# Editing a nanobody against ThiS

The target was the thiamine biosynthesis protein ThiS from Saprospira grandis.

Target sequence: MLQDSHTYAIKEPPKLLSSMPNAIQIFLNGQAMSCPQNYSLFQLLQQLKKENEGGLALALNQEVIPKALWANTFLKNQDQVLLITATQGG

Starting nanobody, numbered sequentially along the chain: QVQLQESGGGLVQAGGSLRLSCAVSGSSFRILYMDWYRQAPGKQRELVASLSSSGSTYYADSVKGRFTITRDNAKNTVYLQMNSLKPEDTAVYYCHAIARPESDPGRIYQYWGQGTQVTVSS

All structures and binding outcomes here were computed, and none was measured.

## Y33->L/I108->L/Q110->T

The edits Y33->L/I108->L/Q110->T were predicted to hurt binding. In the parent sequence, Y33 of CDR1 lay against target V64, I65 and P66 and hydrogen-bonded to the backbone of K67. In CDR3, I108 and Q110 made backbone hydrogen bonds to the target's tail. The candidate had no reliable pose, leaving the cause unclear.

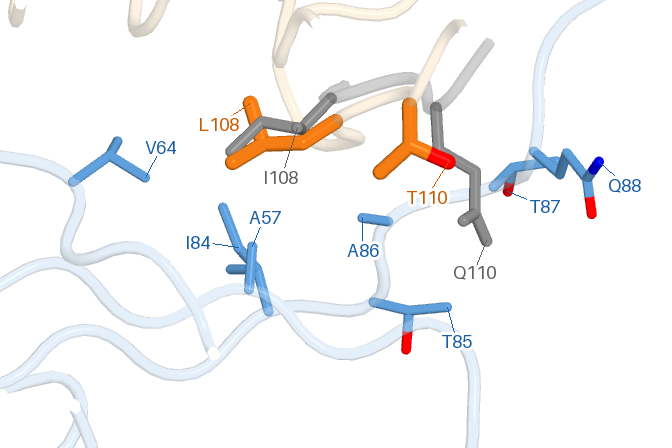
I108->L/Q110->T near target I84, T87 and Q88, with old side chains gray, new ones orange and target residues blue. Throughout, dashed lines are the polar contacts of just the one model drawn; the description keeps to bonds found in a majority of the models.

## Y33->M/I108->L

Swapped into the parent sequence, Y33->M/I108->L impaired predicted binding. Methionine lacked tyrosine's hydroxyl, while leucine moved the branch point of the side chain resting on target I84. Either might have disturbed the fit, but the model gave no dependable placement.

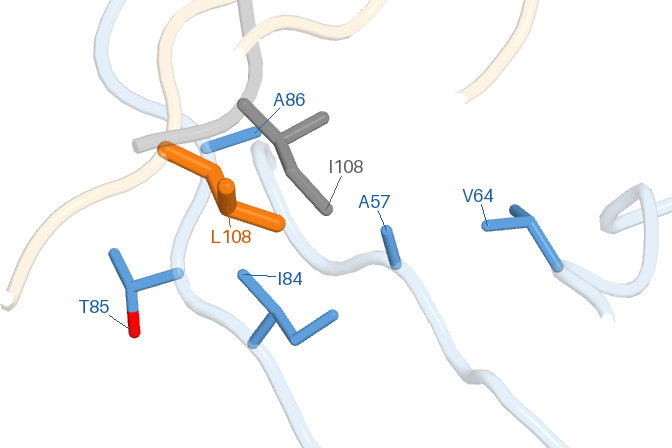
I108->L near target A57, V64 and I84.

## D35->L/Y109->F/Y111->F

For this binder, D35->L/Y109->F/Y111->F was expected to hinder binding. D35 of CDR1 had only grazed target P66. In CDR3, Y109 had rested on target T87 and G89, and Y111 on G89. Phenylalanine preserved both rings, so the old contacts did not readily explain the uncertain pose.

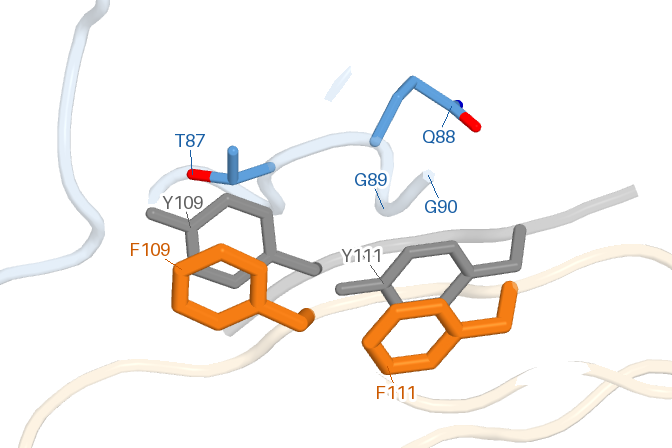
Y109->F/Y111->F beside target T87 through G90.

## L32->N/S52->N/S56->D

The L32->N/S52->N/S56->D candidate looked like a step backward in the predictions, with no trustworthy pose. Asparagine put a polar group where L32 had met hydrophobic target V64. In CDR2, S52 had hydrogen-bonded to target E63 and touched P66, an arrangement that a longer side chain may have upset. S56 had merely brushed target L69.

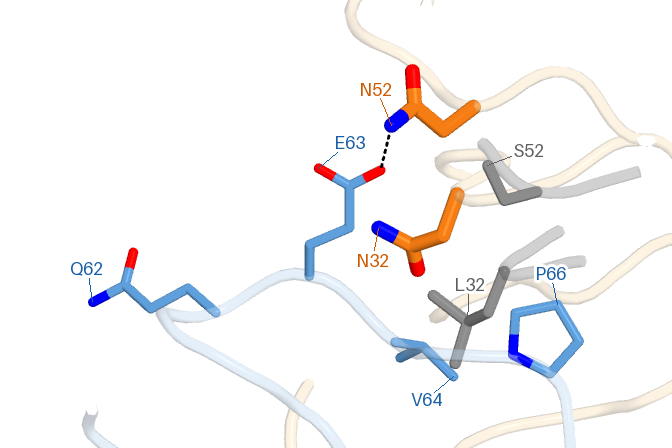
S52->N/L32->N near target E63, V64 and P66.

## D35->I/S54->N

Next came D35->I/S54->N, which was predicted to weaken binding. S54 of CDR2 had hydrogen-bonded to target E63, and asparagine, although also a donor, had a different reach. Isoleucine removed a charge near target P66. With the pose unresolved, neither edit could be singled out.

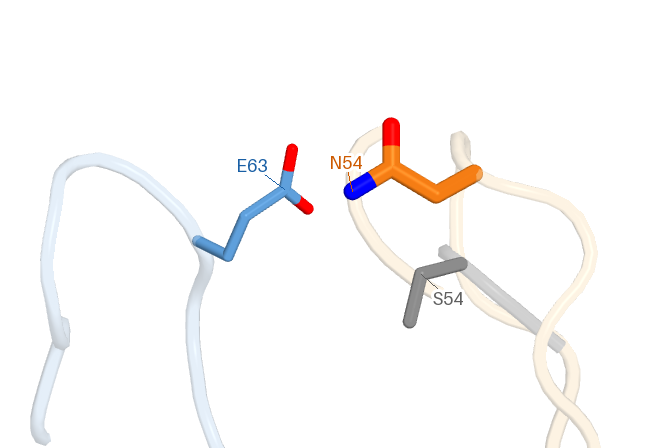
S54->N beside target E63.

## S50->Y/T57->V/Y111->F

Introduced into the parent sequence, S50->Y/T57->V/Y111->F reduced modelled binding and left no convincing pose. In CDR2, S50 had lightly touched target P66 and A68, and T57 had skimmed target L69. A ring at position 50 may have crowded the site, while the other edits each gave up a hydroxyl.

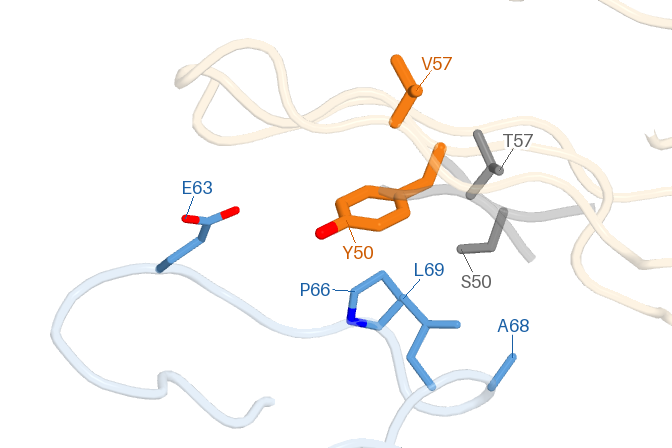
S50->Y/T57->V near target P66, A68 and L69.

## L32->I/Y33->L/Y111->G

In this nanobody, L32->I/Y33->L/Y111->G was unfavorable for predicted binding. Both CDR1 positions facing target V64 stayed hydrophobic but changed shape. Glycine removed the ring lying on target G89 and may have loosened the backbone. No firm pose emerged to test that idea.

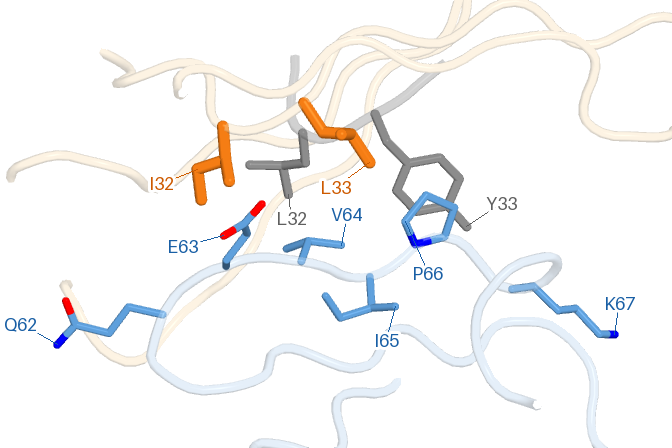
Y33->L/L32->I near target V64 through K67.

## S50->M/Y109->S

The S50->M/Y109->S candidate appeared to be a setback for computed binding. Methionine added bulk near target P66 and A68, while serine took away the broad surface that had covered target T87 and G89. Crowding and lost packing were both plausible, though the pose was too uncertain to tell.

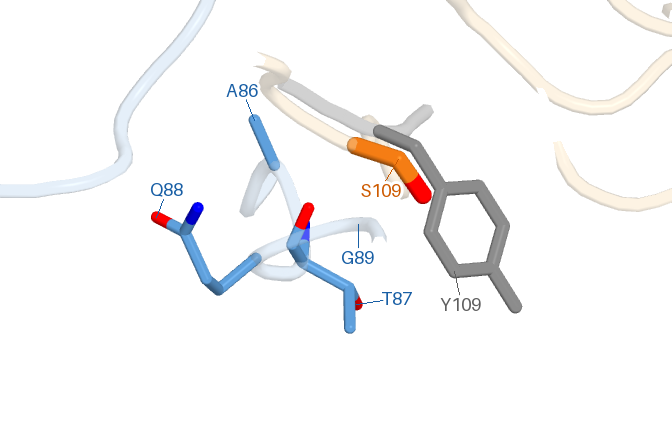
Y109->S, laid onto the parent's pose, beside target T87 and G89.

## L32->F/Y33->D/D35->Y

The combination L32->F/Y33->D/D35->Y was predicted to harm binding, and the model could not place it reliably. Aspartate brought a charge to the nonpolar patch of target V64, I65 and P66, where shedding water would probably be costly. The new rings at binder positions 32 and 35 also needed room.

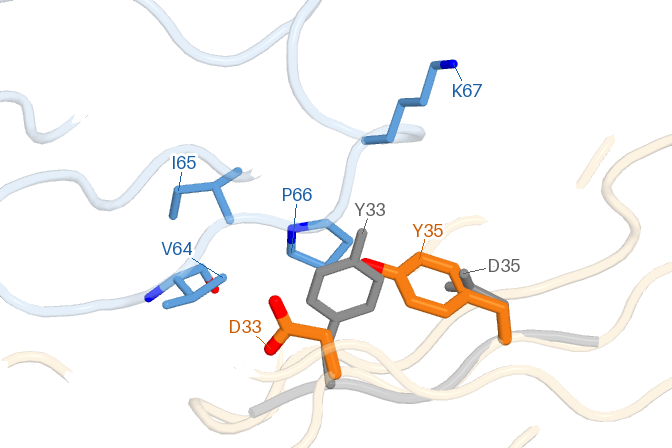
Y33->D/D35->Y, laid onto the parent's pose, near target V64 through K67.

## S50->H/I98->V/I108->G

Placed in the parent sequence, S50->H/I98->V/I108->G worsened predicted binding, with no settled pose. Glycine removed the side chain resting on target I84, and its flexibility may have undermined the backbone pairing with target T87. Histidine enlarged position 50, while valine shortened a CDR3 residue that had scarcely reached target A86.

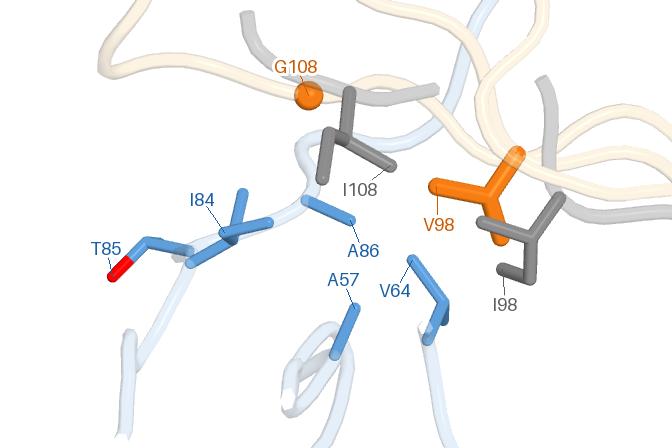
I108->G/I98->V near target V64, I84 and A86.

## Y33->R/S50->T

For this binder, Y33->R/S50->T was computed to hamper binding. Arginine set a long, charged side chain against the nonpolar surface around target V64 and P66, a likely mismatch. Threonine added only a methyl group near target A68. The pose remained doubtful.

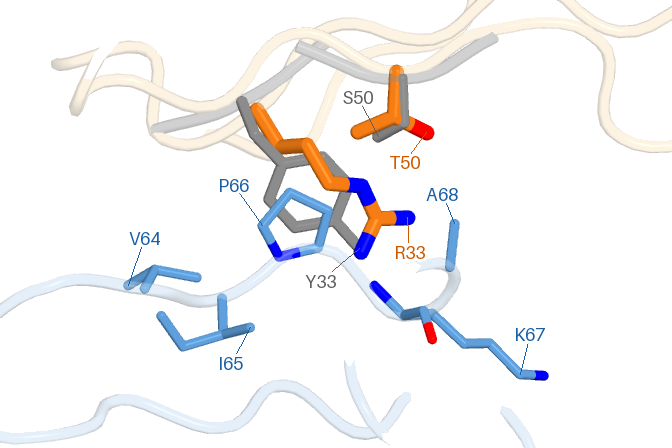
Y33->R/S50->T, laid onto the parent's pose, near target V64, P66 and A68.

## Y33->R/G106->Y

The Y33->R/G106->Y candidate looked like a loss in predicted binding and lacked a credible pose. Arginine again faced the target's nonpolar patch. G106 had made no lasting contact, but replacing a glycine could have restricted the shape of CDR3, so the blame remained unassigned.

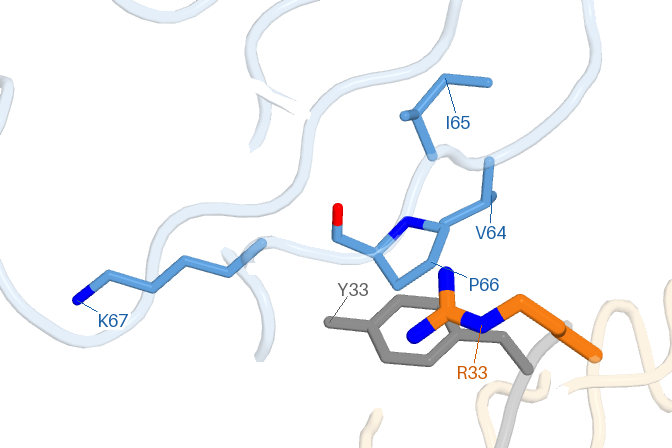
Y33->R near target V64 through K67.

## I108->L/Q110->E/Y111->P

The edits I108->L/Q110->E/Y111->P were expected to hurt binding, and no clear pose resulted. Q110 had paired its backbone with target T87 and G89. Proline next door, with its constrained backbone, may have distorted that pairing. Leucine also reshaped the side chain facing target I84, and glutamate added a charge near target Q88.

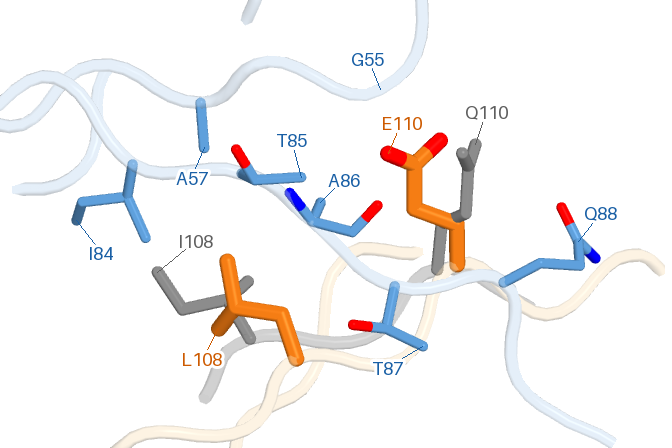
I108->L/Q110->E, laid onto the parent's pose, near target I84, T87 and Q88.

## S52->D/Q110->E

Swapped into the parent sequence, S52->D/Q110->E lowered predicted binding and left the placement uncertain. Aspartate replaced a hydrogen-bond partner of target E63 with a like charge, making repulsion a reasonable suspect. Glutamate kept roughly the shape of the glutamine beside target Q88.

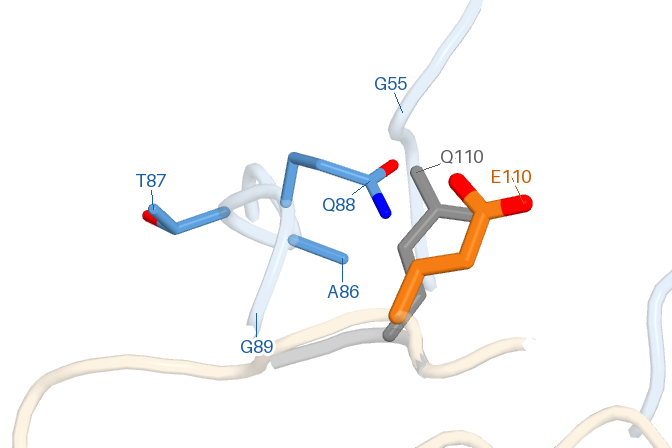
Q110->E, laid onto the parent's pose, beside target A86 through G89.

## L32->Y/Q110->E

For this binder, L32->Y/Q110->E was predicted to help binding greatly. Y32 lay against target V64, as leucine had. E110 kept the backbone hydrogen bonds to target T87 and G89 and formed a hydrogen bond to Q88, where glutamine had simply rested. Elsewhere, binder Y58 lost contact with target L69.

A carboxylate is a good acceptor for a glutamine amide, which may have contributed. However, Q110->E had also appeared in two poorer candidates, and neither edit was tested alone. Both were carried forward in the new parent sequence.

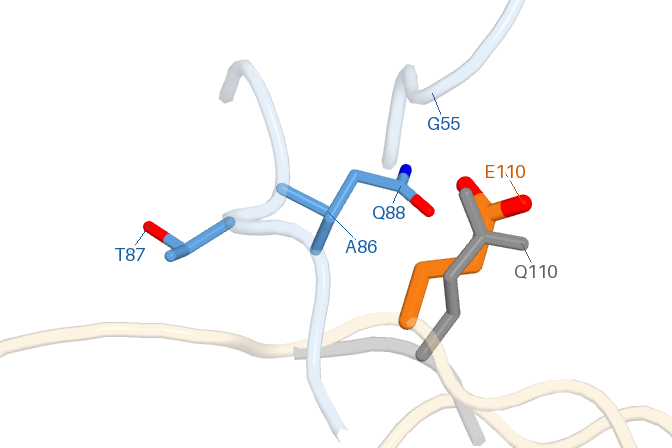
Q110->E beside target A86, T87 and Q88.

## Y33->V/I98->M/R107->Y

The Y33->V/I98->M/R107->Y candidate looked like a large improvement in predicted binding. V33 kept contact with target V64 and P66 but gave up I65 and the hydrogen bond to K67. M98 settled against target V64, which isoleucine had only grazed. Y107 brushed target I84 and T87, whereas arginine had brushed only T87.

Elsewhere, binder S54 gained hydrogen bonds to target E63, including one from its backbone, and binder R100 reached target A59. Binder Y32 lost contact with target V64, as did binder S52 with target P66. The compact valine and flexible methionine may have let the loops repack around V64, although no edit was isolated. All three were kept.

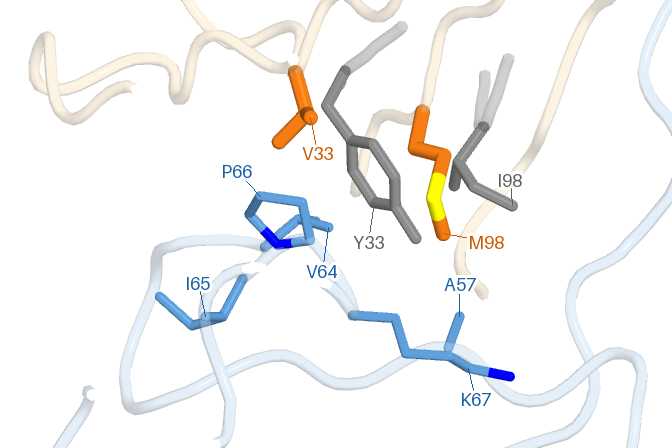
Y33->V/I98->M near target V64, I65 and P66.

## The resulting design

The best design overall carried L32->Y/Y33->V/I98->M/R107->Y/Q110->E. Its predicted binding was far better than the starting nanobody's, and its interface was modelled with confidence.

Final sequence: QVQLQESGGGLVQAGGSLRLSCAVSGSSFRIYVMDWYRQAPGKQRELVASLSSSGSTYYADSVKGRFTITRDNAKNTVYLQMNSLKPEDTAVYYCHAMARPESDPGYIYEYWGQGTQVTVSS

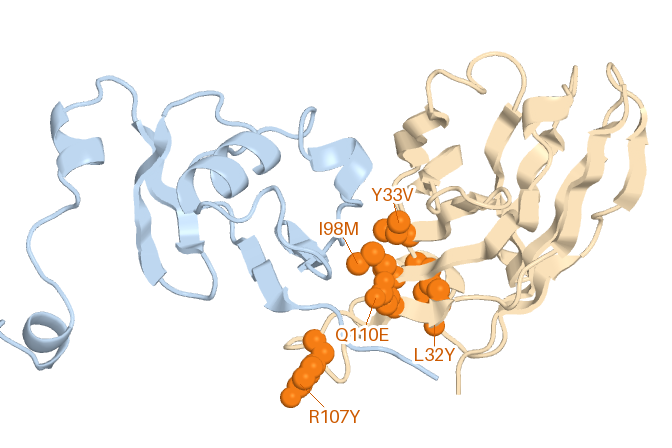
The whole final complex, with the target pale blue, the binder pale orange and side chains that differ from the start as orange spheres.

## What this target wants from a binder

The predictions favored hydrophobic side chains around target V64. Binder V33 covered V64 and P66, M98 joined it at V64, and I108 reached V64 along with target strand residues A57, L58, A59, L82 and I84. Binder R100 lay against target A59 and L82, while Y58 rested on A68 in the target's helix.

They also favored a CDR3 able to pair with the target's tail. Binder I108 made a backbone hydrogen bond with T87, and E110 did so with T87 and G89 while also bonding to Q88. The flanking binder rings supplied packing, Y109 on T87 and Y111 on G89 and G90. In CDR2, the small, polar S54 suited target E63.

The predictions disfavored candidates with charge at binder position 33, aspartate at 52 near target E63, larger residues at 50, hydrophobic replacements at 35, or substitutions at 108, 109 and 111. Those warnings remained tentative, because every edit came with others. Position 33 showed the limits of such evidence: every candidate replacing its tyrosine fared worse until valine arrived with different partners, in a different parent sequence.